Client: Which surface of the target does this antibody Fv cover? The target is a copper chaperone from Marininema, possibly just one domain of it.

Target sequence: MAITVLNVKGMSCDHCKASITGALEKISGVDKVTVDIDAGIAIVEHQETISDINILKEAIEEQGYDVEEG

Starting Fv: VH: QVQLVQSGAEVKETGESLNISCKVSGNSFTDTWISWVRQMPGNGLEWMGRIDPGDGETNYRPSFQGHVTISADKSTSTAYLQWRSLKASDTAMYYCARSPKTLSPGGYEVKLFYIWGQGTMVTVSS VL: EIVMTQSPLTLPVTPGAPASISCRSSQSLLALFGLNDLDWYLQKPGQSPQLLIYLATNRLSGVPDRFSGSGSGTDFTLKISRVEAEDVGVYYCMQSYEGYDFGQGTRLEIK

Predicted starting complex, target first:
């Protein structure tokens, strides 16, 4: 099991949370996503078969948000 | 599915040496830390130390530094907890446990224990 | 070393009733990203510990939603909305902010 924390900029509403959650959950090997708008983070529980952080980052960035790795 | 399988129960005398093992089955032995946790009879949990199997780095709770040695063998995907000289107070259940992997280099380390071995009971008589 | 203090140490509960367990740390566990390095484990009779809640509030995938965690800094709470017979065991909080320290445990009993 892996847990990856991403710093997501520009989140301001529940629509942002739903968009990011939906995009990440579509990725094969993602088990659970938690988004905290106020902290500006996404916490991703995922399989170790996801070995490249860019897979997660790109899914979030496609929704229009900038991502930092920590 | 990752599993941690520990060696069988041990009955020993004070002053004897002991080596107990924790085999990681599945993939990913070297991807993250293995910890050892002690539970004395009727008592709570106490973290003893950990090893990064990738480079062999160890960290110990100070009270266990010098009393136990934690090691790993990549070729068998096995972590070890070793005593050179057992004490009666070493009578306890010993668990190995594994922390999750994170993808971020230098990122936030999640140090929790998501999977535990079945435990190894060690009984030390004087 | 961070001293972790749980209360109560023994918690008898009627089936279906709520339960609440307190965990207090001797120093703040607030880390990067506003996350708290505090986790909750359950050890059922004769079993290894199992993770329930991580980073104070996050329920591990597969853990029933009757379990919830809250708190920040030095004060944390685990709640069970409706206790079931399978919830019997010893609950531990653990800090991982600096080293690793467990609370002394809370034994949940059905009465």
């Amino acid at each position: 099991m892996a847990i990856t924390v991403l710093n997501v900029k520009g989140m301001s509403c529940d629509h942002c949370k739903a968009s990011i959650t939906g995009a990440l959950e579509k990725i094969s090997g993602v088990d659970k996503v938690t988004v905290d708008i106020d902290a500006g983070i996404a916490i991703v529980e995922h399989q170790e078969t996801i070995s490249d952080i860019n897979i997660l980052k790109e899914a979030i960035e496609e929704q229009g948000y900038d991502v930092e790795e920590g | 599915q990752v599993q941690l399988v520990q060696s069988g129960a041990e009955v020993k005398e004070t002053g004897e040496s002991l080596n107990i093992s924790c085999k990681v089955s599945g993939n990913s032995f070297t991807d993250t830390w293995i910890s050892w946790v002690r539970q004395m009879p009727g008592n709570g949990l106490e973290w003893m130390g950990r090893i990064d199997p990738g480079d062999g780095e160890t960290n110990y709770r100070p009270s266990f530094q010098g009393h136990v040695t934690i090691s790993a063998d990549k070729s068998t995907s096995t972590a070890y907890l070793q005593w050179r000289s057992l004490k009666a107070s070493d009578t306890a259940m010993y668990y190995c446990a594994r922390s999750p992997k994170t993808l971020s280099p230098g990122g936030y380390e999640v140090k929790l224990f998501y999977i535990w071995g079945q435990g190894t009971m060690v009984t030390v008589s004087s | 070393e961070i001293v972790m203090t749980q209360s109560p140490l023994t918690l008898p509960v009627t089936p279906g009733a709520p339960a609440s367990i307190s965990c207090r740390s001797s120093q703040s566990l607030l880390a990067l990203f506003g996350l708290n390095d505090l986790d909750w484990y359950l050890q059922k009779p004769g079993q290894s510990p199992q993770l329930l809640i991580y980073l104070a509030t996050n329920r591990l995938s597969g853990v029933p939603d009757r379990f919830s965690g809250s708190g920040s800094g030095t004060d944390f709470t685990l709640k069970i909305s409706r206790v079931e017979a399978e919830d019997v065991g010893v609950y531990y909080c653990m800090q991982s902010y600096e080293g690793y320290d467990f609370g002394q445990g809370t034994r949940l009993e059905i009465k």

Consultant: It covers a face of β-strands and the adjoining loops. CDR-H3 lies over M1, A2, I3 and V5 and reaches I53, while the light chain meets N7, K32, I41 and E45. Binder residues carry H: or L: for the heavy or light chain, target residues have no prefix, and numbering is sequential along each chain. Every structure and binding outcome here comes from computation, not experiment.

Client: What happens with H:F29S and L:N58T? H:F29, in CDR-H1, has no lasting target contact, and L:N58, in CDR-L2, grazes T34 and I43.

Consultant: This variant is predicted to bind better and becomes the best design so far. H:S29 makes no lasting contact either, but L:T58 rests against T34, and L:Y54 gains I43. Threonine's methyl group may suit that strand surface, though the two mutations share the credit.

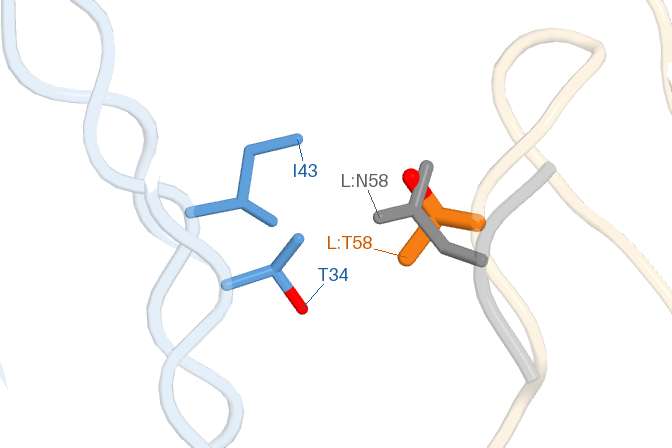
L:N58T beside T34 and I43, with the old side chain gray, the new one orange and target residues blue. The close-ups each come from a single predicted structure, whose polar contacts are dashed; the text counts only contacts that most of the models share.

Client: On that background, what about H:P105L and L:L60V? H:P105, in CDR-H3, holds no steady contact, and L:L60, in CDR-L2, brushes M1, K32 and E45.

Consultant: The pair is predicted to bind far worse. H:L105 only skims G70, and L:V60 keeps the same faint contacts. The contacts don't explain the drop, though proline may help shape the loop.

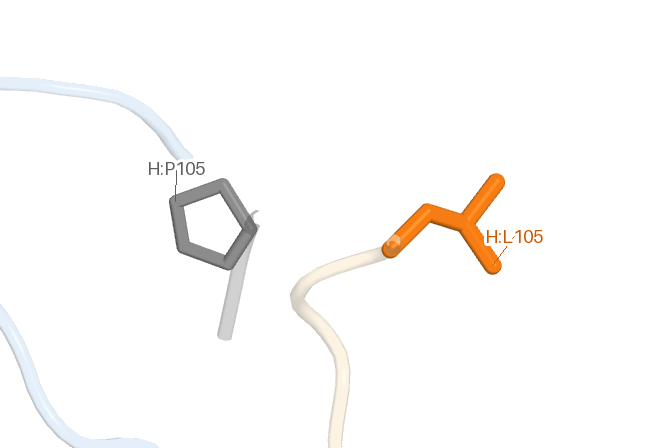
H:P105L, with the old binder laid onto the new pose and no target residue near enough to draw.

Client: And H:T102N with L:S61G? In CDR-H3, H:T102 hydrogen-bonds to the I3 backbone, while L:S61 of CDR-L2 leans on K32.

Consultant: The prediction is better binding, so both join the best design so far. L:G61 makes a backbone hydrogen bond to E45, perhaps helped by glycine's flexibility. However, H:N102 has no stable contact, H:K101 loses its backbone bond to I3, and L:L35 leaves V5, so the contacts explain the gain only partly.

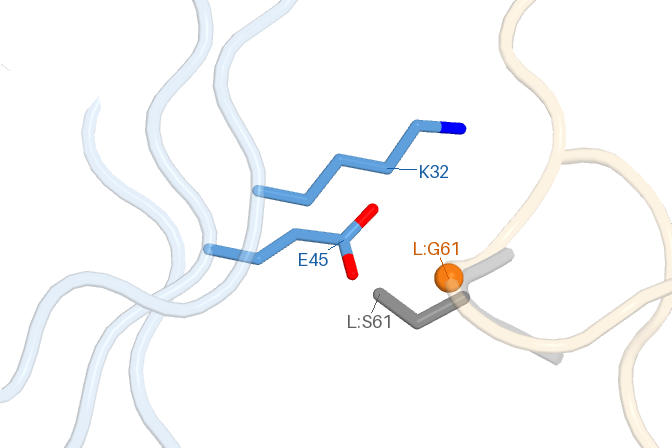
L:S61G with target residues K32 and E45.

Client: How do H:K101N and L:R59K fare? H:K101, in CDR-H3, bonds backbone to backbone with M1 and lies against A2 and E48. The backbone of L:R59, in CDR-L2, hydrogen-bonds to K32.

Consultant: They are predicted to bind worse. L:K59 preserves the K32 bond. H:N101 keeps M1 and A2 and adds a backbone bond to I3, but gives up E48. That lost packing may matter, although either mutation could be responsible.

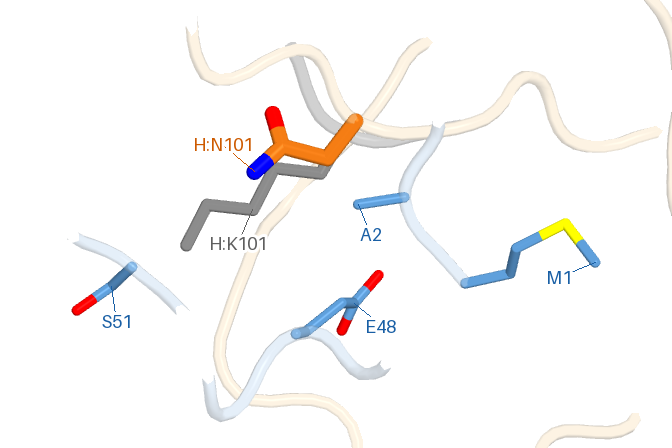
H:K101N among M1, A2, E48 and S51.

Client: Take H:R98Q and H:G106Y, both in CDR-H3. H:R98 forms a salt bridge with E48, and H:G106 just reaches G70.

Consultant: Worse binding is predicted. Neutral H:Q98 only grazes E48. H:Y106 finds K57, E68 and E69, but H:P100 loses I3, and H:K101 loses M1 and A2. The new contacts at the edge probably cannot repay the lost salt bridge and the looser hold on the N-terminus.

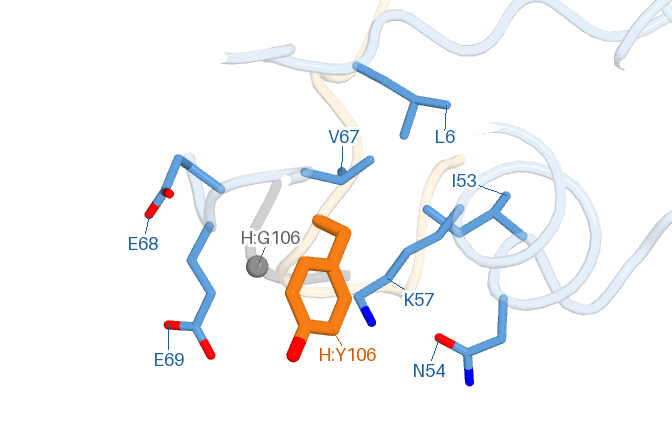
H:G106Y near K57, E68 and E69, with the old binder laid onto the new pose.

Client: What of H:Y108F with L:Y54T? H:Y108, in CDR-H3, covers V5. The framework residue L:Y54 lies across I3, I43 and E45 and hydrogen-bonds to E45.

Consultant: This variant is predicted to bind far worse, and it has no reliable docking arrangement from which to read contacts. Threonine is probably too short to span both isoleucines and reach E45, but this pair cannot show which tyrosine matters.

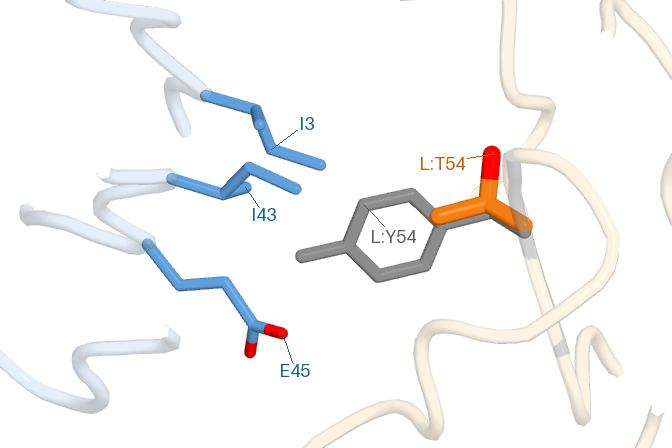
L:Y54T with I3, I43 and E45, the variant laid onto the earlier design's pose.

Client: What about H:P100L alone? That CDR-H3 proline sits against A2 and I3.

Consultant: It is predicted to bind far worse, again with no trustworthy placement on the target. Leucine is also hydrophobic, so the requirement is probably proline's compact ring or the restraint it puts on the backbone.

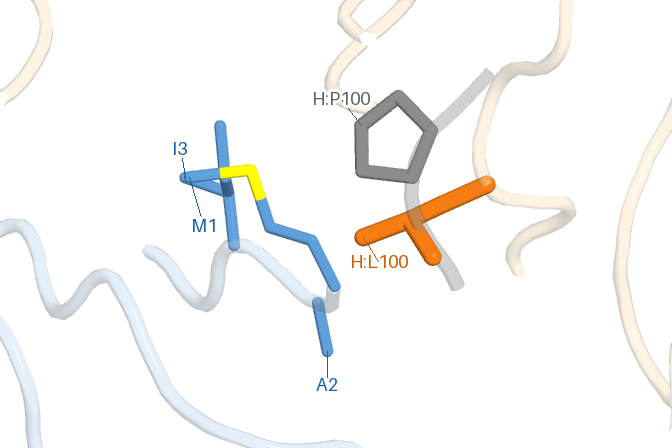
H:P100L with M1, A2 and I3, the variant laid onto the earlier design's pose.

Client: And H:Y108F by itself, changing the ring that covers V5?

Consultant: Removing just that hydroxyl gives far worse predicted binding. The binder shifts, H:F108 moves to I41, and H:V110 takes over V5. H:P100 loses A2, and H:K101 loses M1 and A2. The hydroxyl shows no hydrogen bond to the target, so it may instead help position the loop.

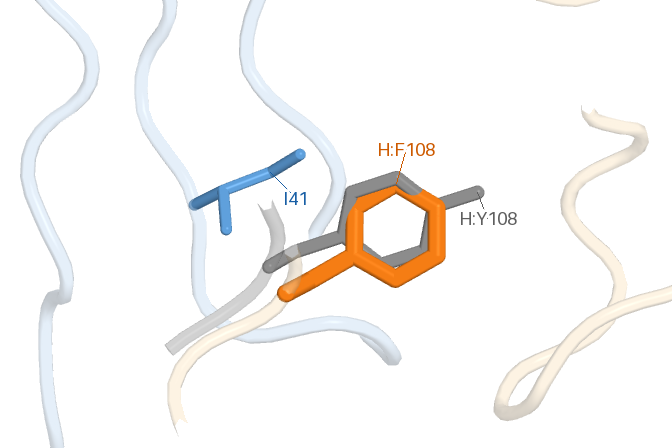
H:Y108F beside I41, with the old binder laid onto the new pose.

Client: Consider H:K101R and L:F33G. The lysine contacts M1, A2 and E48, while L:F33, in CDR-L1, rests on N7, I41 and G70.

Consultant: Together they are predicted to bind far worse. The binder docks differently, with H:R101 making no lasting contact and L:G33 skimming D36, D38 and A39. Losing the aromatic ring plausibly removes an anchor, though arginine may contribute too.

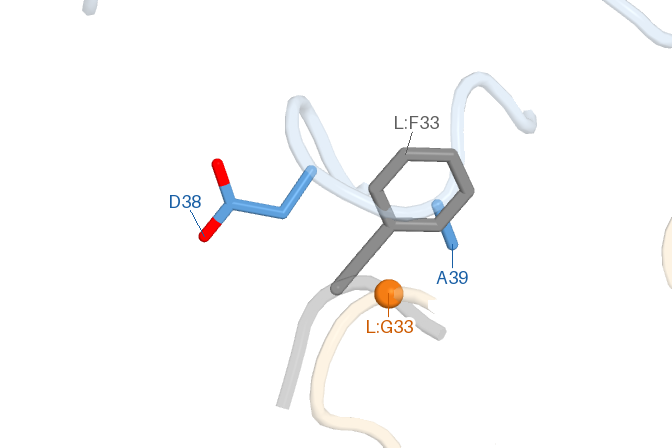
L:F33G near D38 and A39, with the old binder laid onto the new pose.

Client: How about H:L103Q and H:Y114N in CDR-H3? H:L103 nestles against H46, S51 and I53, and H:Y114 lies on M1 and hydrogen-bonds to its backbone.

Consultant: These are predicted to bind worse. H:Q103 merely brushes S51 and I53, and H:N114 stays on M1 without the hydrogen bond. H:P100 and H:K101 also lose N-terminal contacts. Polar amides probably cover these greasy side chains less well.

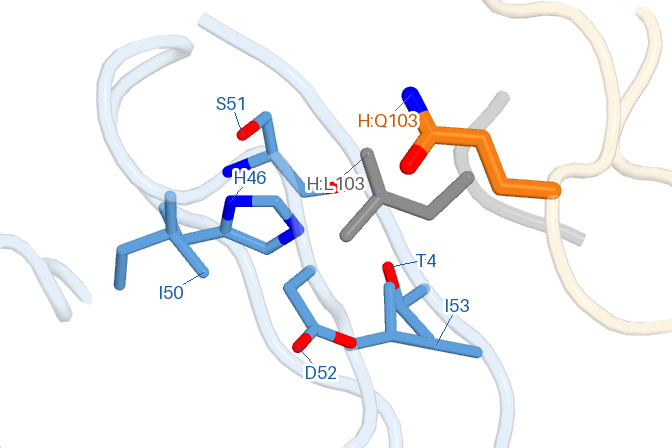
H:L103Q with H46, S51, I53 and their neighbors.

Client: What does H:P100V do alongside L:L55S? The proline contacts A2 and I3, and L:L55, in CDR-L2, contacts I43.

Consultant: The variant is predicted to bind far worse. It adopts another orientation, with H:V100 over T34 and I43 and L:S55 just reaching I3. As with leucine, losing proline may unsettle CDR-H3, and serine also takes hydrophobic cover away from I43.

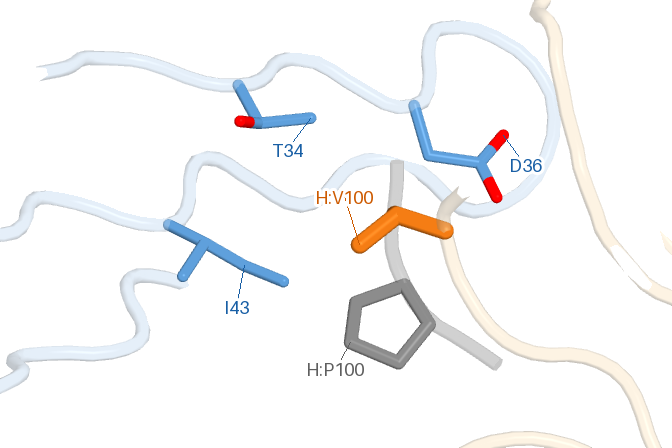
H:P100V near T34, D36 and I43, with the old binder laid onto the new pose.

Client: Suppose H:R98K is paired with L:Y54H. The arginine salt-bridges E48, and the tyrosine spans I3, I43 and E45.

Consultant: Predicted binding is far worse, and no dependable pose emerges. Lysine keeps the charge and histidine keeps a ring, but both are shorter than what they replace. Reach and geometry may matter at one or both sites.

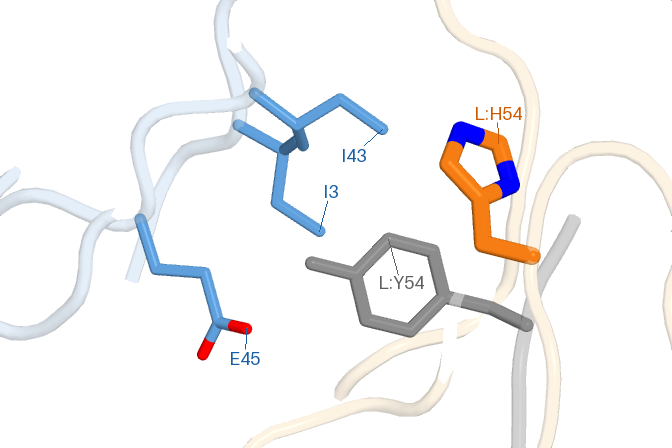
L:Y54H with I3, I43 and E45.

Client: What about leucines, H:Y108L and L:F33L, in place of the rings on V5 and on N7, I41 and G70?

Consultant: They are predicted to bind far worse. The binder slides, putting H:L108 on I41 and L:L33 on A39, while H:P100 and H:K101 lose N-terminal contacts. The shift resembles that with H:Y108F, suggesting that hydrophobicity alone cannot replace this tyrosine.

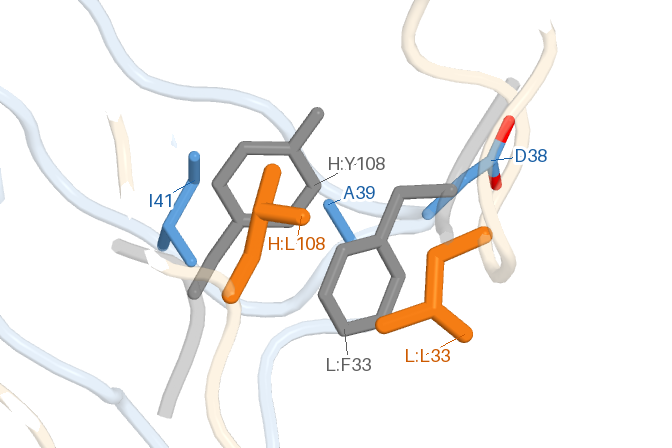
L:F33L and H:Y108L near D38, A39 and I41, with the old binder laid onto the new pose.

Client: And H:K101P alone? The lysine has its backbone bond to M1 and lies along A2 and E48.

Consultant: It is predicted to bind better and is carried into the best design so far. H:P101 retains A2 and E48 without the M1 bond, so neither that bond nor a positive charge seems essential here. L:T58 gains I43, while H:P100 releases A2 and H:L103 releases H46 and S51. Consecutive prolines may stiffen the loop in a useful shape.

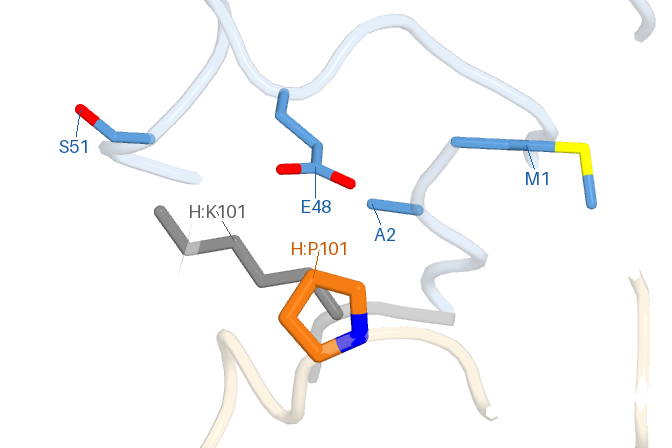
H:K101P among M1, A2, E48 and S51.

Client: From there, how do H:Y114V and L:L55E compare? H:Y114 rests on M1, and L:L55 now lightly touches V5 and I43.

Consultant: The pair is predicted to bind far worse. H:V114 still meets M1, but L:E55 makes no stable contact and L:T58 loses I43, despite new contacts between H:S104 and V5. A carboxylate probably suits this hydrophobic patch poorly, and valine offers M1 less surface.

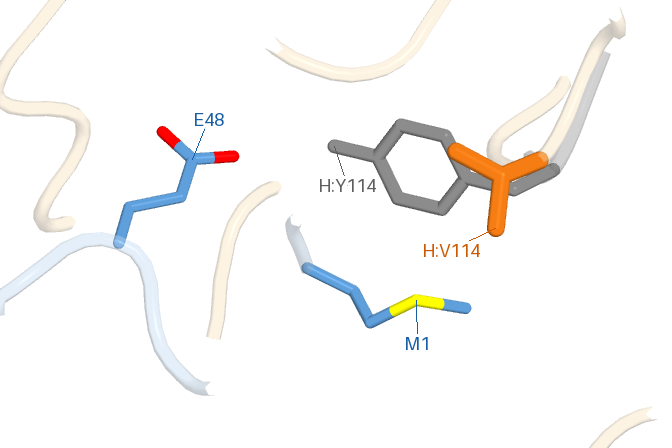
H:Y114V with M1 and E48.

Client: What about H:Y114D with L:Y54N, replacing the tyrosine on M1 and the one across I3, I43 and E45?

Consultant: Far worse binding is predicted. H:D114 stays on M1 but brings negative charge close to E48. L:N54 only grazes I3 and loses the E45 bond, while H:P100 and H:L112 also leave I3. Repulsion and the uncovered strand surface probably both contribute.

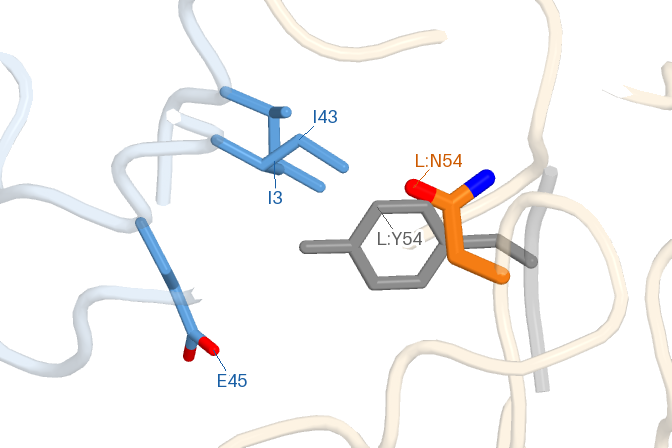
L:Y54N with I3, I43 and E45.

Client: And H:S29K with H:Y114K? The serine brushes E48, and the tyrosine contacts M1.

Consultant: This variant is predicted to bind worse. H:K29 lies against E48 and hydrogen-bonds to it through the backbone, and H:K114 keeps M1, but neither forms a salt bridge. L:F33 loses G70 and L:L60 loses M1, while CDR-H3 regains some packing. These mixed changes leave the cause unclear.

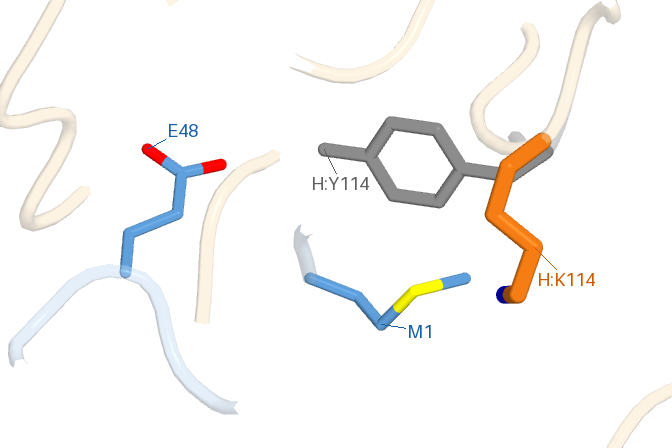
H:Y114K with M1 and E48.

Client: What does L:F33G do alone, removing the ring that lies on N7, I41 and G70?

Consultant: It is predicted to bind far worse. L:G33 has only a glancing contact with A39. With no partner mutation to blame, this supports the ring's role as an anchor.

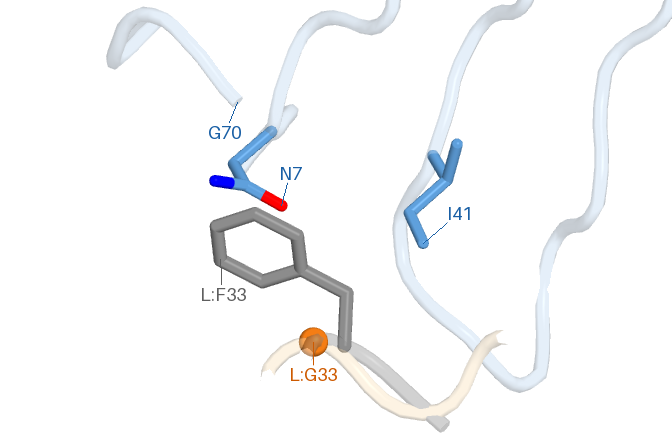
L:F33G with N7, I41 and G70.

Client: So which design is best overall?

Consultant: The one carrying H:F29S, H:K101P, H:T102N, L:N58T and L:S61G. It is predicted to bind far better than the starting Fv, with a confidently modelled interface.

Final Fv: VH: QVQLVQSGAEVKETGESLNISCKVSGNSSTDTWISWVRQMPGNGLEWMGRIDPGDGETNYRPSFQGHVTISADKSTSTAYLQWRSLKASDTAMYYCARSPPNLSPGGYEVKLFYIWGQGTMVTVSS VL: EIVMTQSPLTLPVTPGAPASISCRSSQSLLALFGLNDLDWYLQKPGQSPQLLIYLATTRLGGVPDRFSGSGSGTDFTLKISRVEAEDVGVYYCMQSYEGYDFGQGTRLEIK

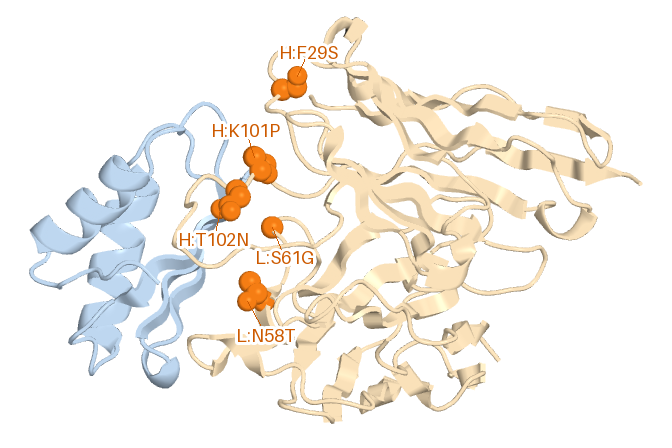
The whole final complex, with the target pale blue, the binder pale orange and side chains that differ from the start as orange spheres.

Client: What does this target want from a binder?

Consultant: The predictions favor close cover of its hydrophobic strand face, with polar partners at the rim. Single mutations give the clearest support: proline at H:100 against I3, proline at H:101 against A2 and E48, tyrosine at H:108 over V5, and the L:F33 ring over N7, I41 and G70. H:V110 and H:L112 add further cover on I3.

Paired mutations give less direct support for L:Y54 spanning I3 and I43 and bonding to E45, H:R98 salt-bridging E48, and H:Y114 on M1. In CDR-L2, the favored design has threonine at L:58 against T34 and I43, and glycine at L:61 with its backbone bonded to E45.

The predictions argue against shrinking the aromatic anchors, replacing H:P100, dropping the H:Y108 hydroxyl, or putting acidic side chains near E48 or the hydrophobic patch. They also discourage trading the hold on the N-terminal strand for extra contacts at the edge.